# Nanobody mutations against ribosomal protein bL21

The surface this nanobody covers on large ribosomal subunit protein bL21, from a Planctomycetota bacterium, is a set of strands and their connecting loops. One side is rich in valine and leucine, while the other carries polar and charged side chains.

Target: MYAVIQDRNRQYKATAGERLTLDRAEHEVGATFEMPVLLVSDGATVKVGAPFVAGAKAVCKVVSHTRGDKITVGKFKRRKHMTNRRKGFRAELTVIEVVSINA

Starting nanobody: AVQLQASGGGFVQPGGSLRLSCAASGFTSRIVLMGWFRQAPGKEREFVSAILVELDETYYADSVKGRFTISRDNSKNTVYLQMNSLRAEDTATYYCAALAVNLLGRNSDTIESYWGQGTQVTVSS

All structures and outcomes here are computed rather than measured, so real binding may differ. Numbering is sequential along each chain, not an antibody scheme. Each round mutates the best design so far, the incumbent.

## Round 1: L52I

It would seem that L52I leaves predicted affinity about where it was. In CDR2, Leu52 rests against target Val4 and Gln11, while isoleucine keeps only Val4. Elsewhere, backbone hydrogen bonds to target Gln11 disappear and one to target Gly43 appears, possibly offsetting the loss. Leu52 stays.

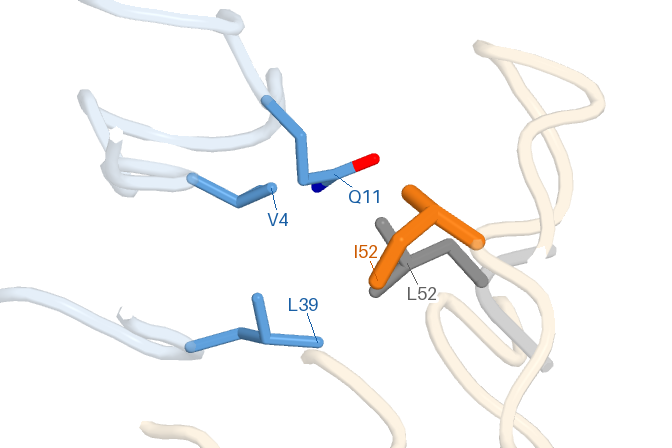
L52I beside target Val4, Gln11 and Leu39, with the old side chain gray, the new one orange and target residues blue. Only one of the repeated predictions is pictured each time, with dashes for its possible hydrogen bonds; a bond that most other predictions lack is treated as absent in the text.

## Round 2: E54D

The flag on E54D reads: little expected change in affinity. The shorter CDR2 acid still engages target Gln11 but lets go of target Arg10, a contact that looks dispensable here. Glu54 stays.

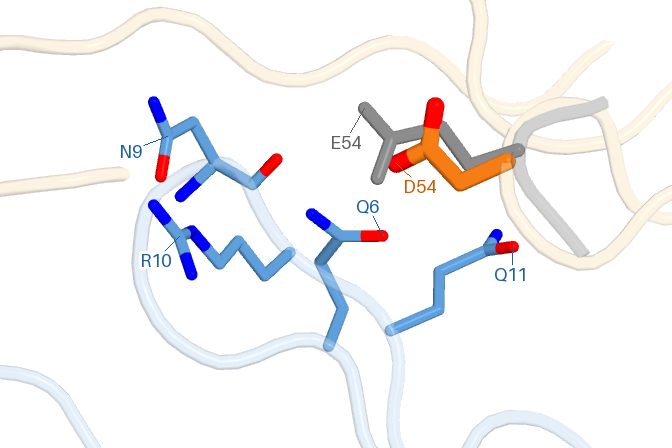
E54D with target Gln6, Asn9, Arg10 and Gln11.

## Round 3: S113I

Once S113I is in the sequence, affinity is predicted to be far lower. In CDR3, Ser113 sits against target Ala50, and with isoleucine the binder cannot be placed reliably. A bulky, branched side chain may fit poorly here, so serine remains.

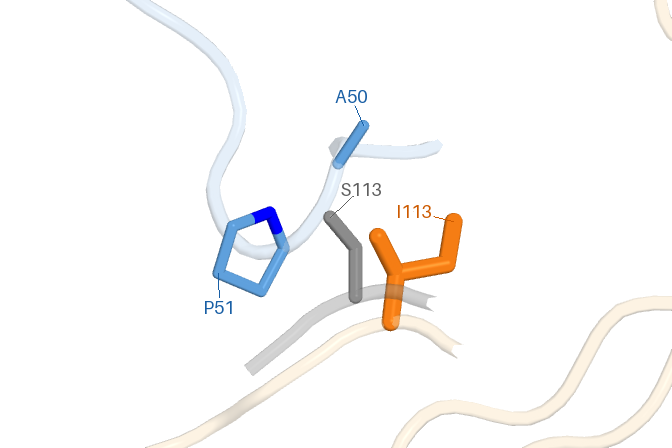
S113I next to target Ala50 and Pro51.

## Round 4: D109F

When introduced into this binder, D109F improves modelled binding. Asp109 in CDR3 has no consistent partner, whereas phenylalanine lies across target Gln6, Asp7 and Arg8. Binder Val101 also reaches target Gln6, and binder Asn107 hydrogen-bonds to target Arg8.

Polar residues have carbon-rich stretches that a flat ring can cover, which plausibly explains the gain. D109F is carried forward.

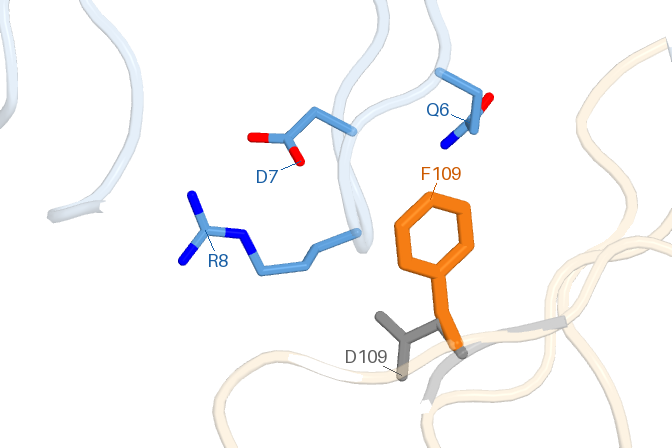
D109F alongside target Gln6, Asp7 and Arg8.

## Round 5: L55Y

Predicted affinity after L55Y stands roughly level with the incumbent's. Leu55 in CDR2 holds target Gln11 through packing and a backbone hydrogen bond, while tyrosine only grazes it. Binder Val32 loses contacts too, and these changes don't explain the even result. Leu55 stays.

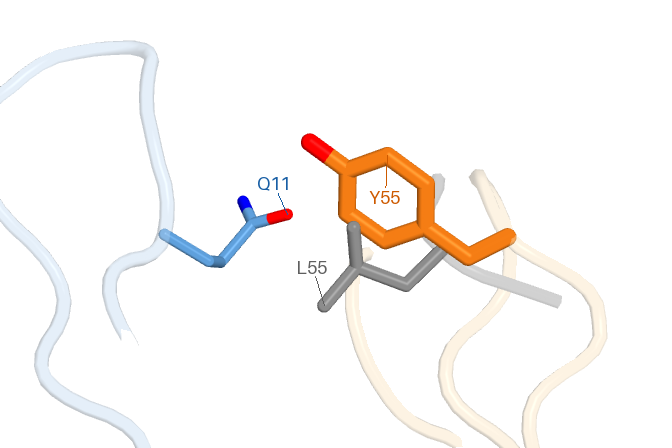
L55Y near target Gln11, with the old binder overlaid on the new pose.

## Round 6: F109R

Swapped into the incumbent, F109R impairs predicted binding. Arginine keeps only target Arg8 of the ring's partners, and binder Leu103 and Asn107 lose their hold on that loop. Reduced coverage and neighboring positive charges are likely culprits. Phe109 stays.

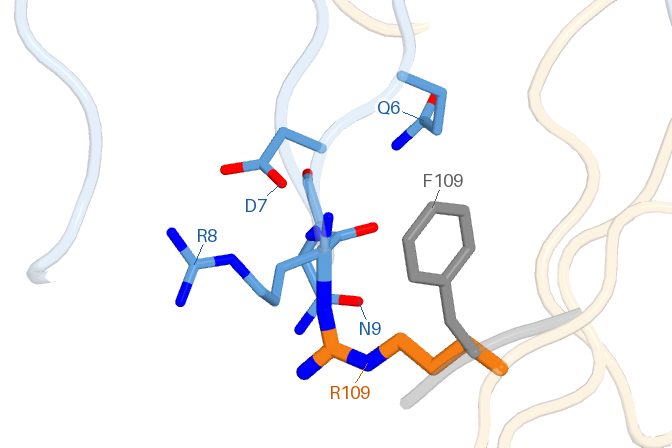
F109R with target Gln6, Asp7, Arg8 and Asn9.

## Round 7: L52Y

L52Y would seem to leave computed affinity far lower. Leucine nestles against target Val4 and Gln11, but the tyrosine variant yields no trustworthy complex. Since isoleucine is tolerated, the site probably suits a medium aliphatic group better than a large, polar-tipped ring. The mutation is dropped.

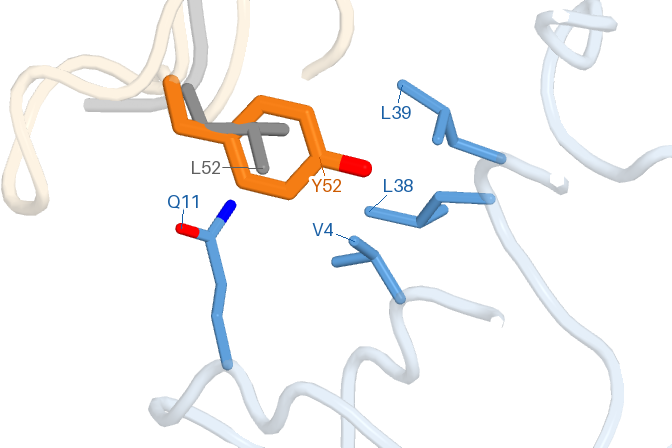
L52Y laid onto the earlier design's pose, near target Val4, Gln11, Leu38 and Leu39.

## Round 8: V101Q

V101Q is flagged for a predicted affinity loss. Val101 in CDR3 leans on target Gln6. Glutamine instead hydrogen-bonds to the target's Gln6 and Arg8 backbone and touches its Asn9, while binder Tyr59 and Leu103 each lose some packing.

The new bonds may not repay the cost of stripping water from an amide. Val101 stays.

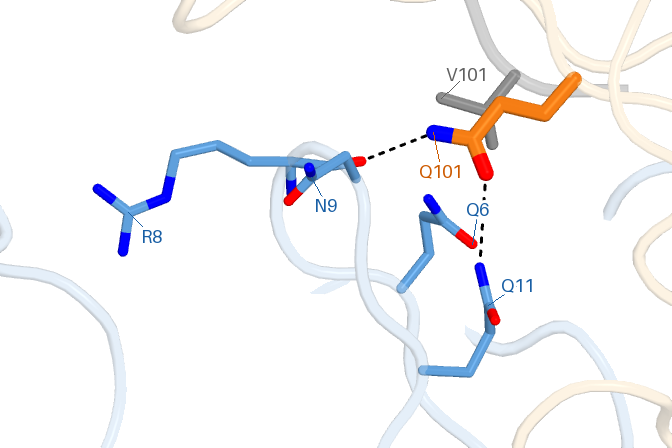
V101Q among target Gln6, Arg8, Asn9 and Gln11.

## Round 9: L103T

With L103T in the sequence, affinity is expected to be about unchanged. This CDR3 position trades packing against target Arg8 and Asn9 for a hydrogen bond to the latter, apparently a fair exchange on a polar loop. The incumbent keeps Leu103.

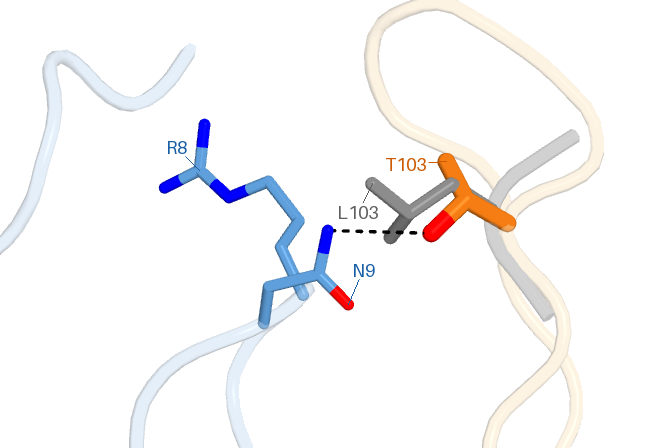
L103T beside target Arg8 and Asn9.

## Round 10: E57Q and L103Y

Introduced together, E57Q and L103Y severely impair predicted binding. Beforehand, Glu57 in CDR2 forms a salt bridge with target Lys13, and binder Leu103 covers target Arg8 and Asn9. Afterward, no dependable arrangement emerges. The lost charge, the added bulk or both could be responsible, and neither mutation is kept.

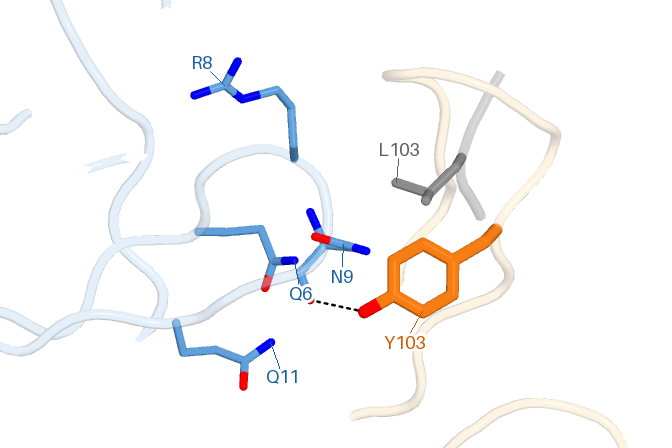
L103Y with target Gln6, Arg8, Asn9 and Gln11.

## Round 11: Y59F

Modelled affinity after Y59F stands above the incumbent's. The CDR2 ring retains target Tyr2, Leu39 and Val46 and adds target Ser41. Binder Leu33 and Leu99 also reach target Val48 and Leu38, respectively.

Removing the hydroxyl probably lets the ring settle more comfortably on this largely nonpolar patch. Y59F joins D109F in the incumbent.

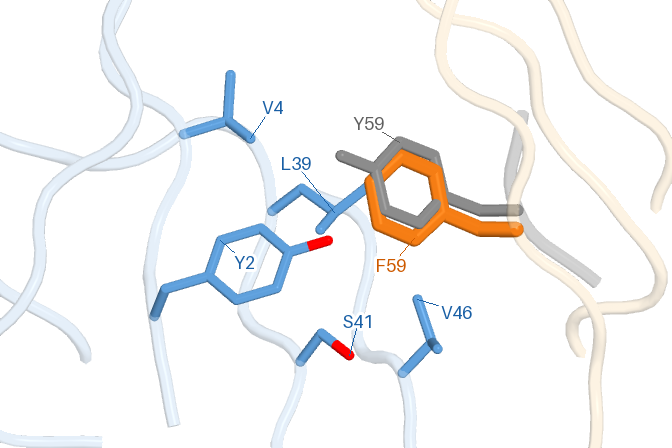
Y59F against target Tyr2, Val4, Leu39, Ser41 and Val46.

## Round 12: I111L and S113I

Swapped into the incumbent, I111L and S113I sharply weaken computed binding. In CDR3, Leu111 keeps isoleucine's contacts with target Gln6, Pro51 and Phe52 but misses target Leu38. Binder position 113 still meets target Ala50, while CDR1 loses contacts.

S113I is the natural suspect given its result alone, though I111L may contribute. Both are discarded.

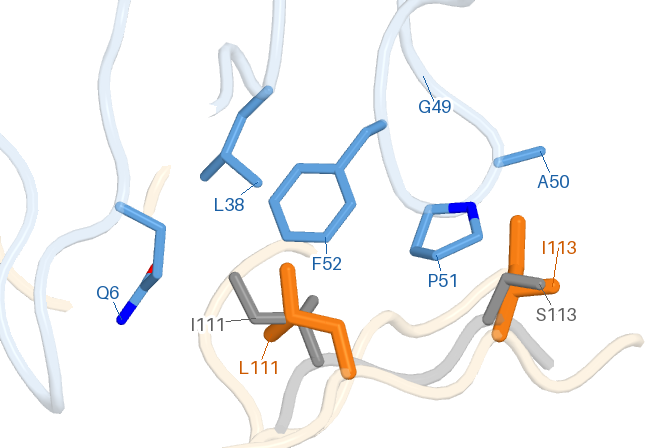
I111L and S113I with target Gln6, Leu38, Ala50, Pro51 and Phe52.

## Round 13: L52Q and S113I

It appears that L52Q with S113I leaves predicted affinity much lower. The original residues touch target Val4 and Ala50, respectively, while the variant's placement is too uncertain to read. Because S113I is damaging alone, this says little about glutamine at binder position 52. Neither is retained.

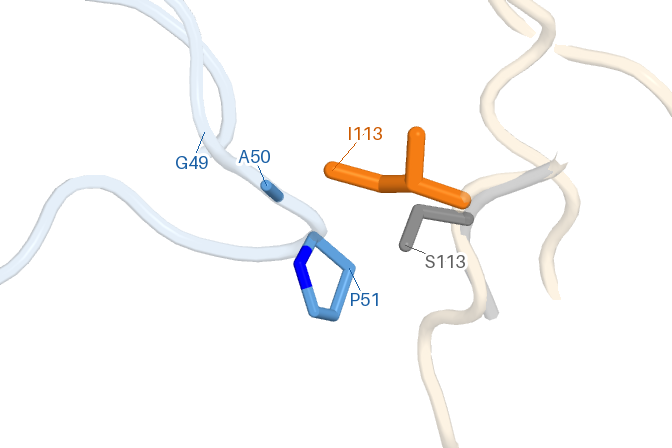
S113I laid onto the earlier design's pose, beside target Gly49, Ala50 and Pro51.

## Round 14: V53I and F109N

The flag on V53I plus F109N is a large predicted affinity loss. CDR2 position 53 goes from brushing target Gln11 to having no regular partner. Binder Asn109 merely skims target Arg8, giving up the ring's broad coverage, and CDR1 hydrogen bonds vanish. Losing the ring is the likelier cause, although the pair doesn't isolate it. The incumbent stands.

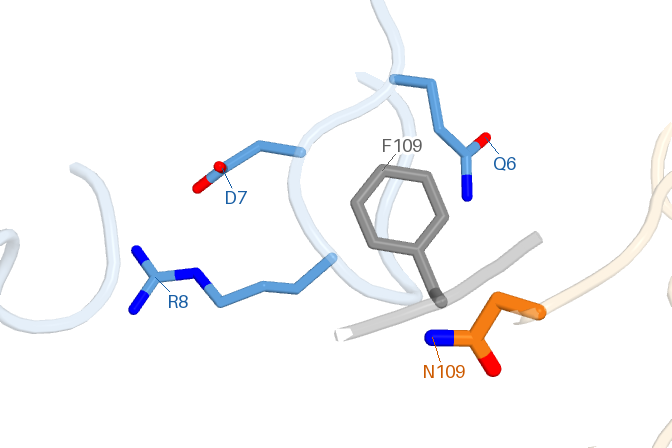
F109N near target Gln6, Asp7 and Arg8.

## Round 15: V53I and E54D

Once V53I and E54D are both in, affinity is expected to be higher. Binder Ile53, like valine, hardly reaches target Gln11. Binder Asp54 keeps packing and a backbone hydrogen bond there but surrenders glutamate's salt bridge to target Arg10. Binder Leu52 also regains target Gln11.

These contacts don't readily explain the gain. Both mutations are carried forward.

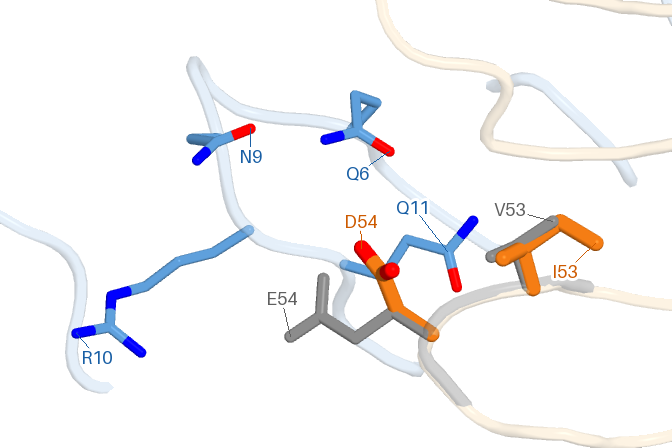
V53I and E54D with target Gln6, Asn9, Arg10 and Gln11.

## Round 16: D54E

When introduced into this binder, the reversion D54E impairs predicted binding. Glutamate restores the salt bridge to target Arg10 and a hydrogen bond to the target's Gln11 backbone, so the contacts don't account for the loss.

This round isolates a benefit from Asp54, which stays. Since E54D is neutral in round 2, that benefit probably depends on Ile53 or the other accumulated mutations.

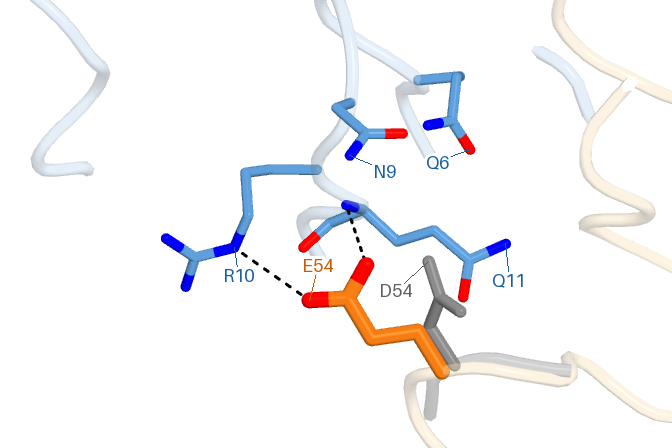
D54E beside target Gln6, Asn9, Arg10 and Gln11.

## The resulting design

The best design comes from round 15 and carries V53I, E54D, Y59F and D109F. Its predicted binding is far better than the starting nanobody's, with moderate confidence in the modelled interface.

Final nanobody: AVQLQASGGGFVQPGGSLRLSCAASGFTSRIVLMGWFRQAPGKEREFVSAILIDLDETFYADSVKGRFTISRDNSKNTVYLQMNSLRAEDTATYYCAALAVNLLGRNSFTIESYWGQGTQVTVSS

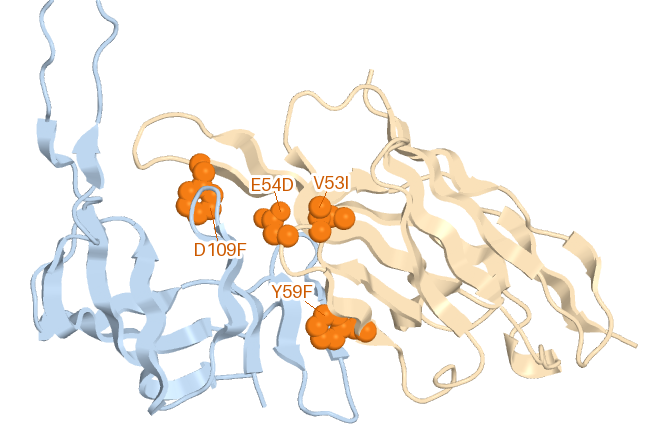
The whole final complex, with the target pale blue, the binder pale orange and side chains that differ from the start as orange spheres.

## What this target wants from a binder

On the nonpolar side, the predictions favor well-fitted hydrophobic groups: binder Phe59 over target Tyr2, Leu39 and Val46, and leucine or isoleucine at binder position 52 against target Val4. Framework Phe37 and Phe47 cover target Val48, though neither is varied. Binder Ile111 spans target Gln6, Leu38, Pro51 and Phe52, with a small serine at binder position 113 beside target Ala50.

On the polar side, they favor binder Phe109 against target Asp7 and Arg8, and binder Val101 against target Gln6. Binder position 103 accepts leucine or threonine. Binder Val32, Asp54 and Leu55 hold target Gln11 through backbone hydrogen bonds, with aspartate preferred at 54 in the final context. Binder Glu57's salt bridge to target Lys13 looks worth keeping, though it is never tested alone.

The predictions argue against binder Tyr52, Ile113, Gln101 and Arg109. They also caution against choosing a side chain just because it adds a hydrogen bond or salt bridge, since here either can accompany weaker modelled binding.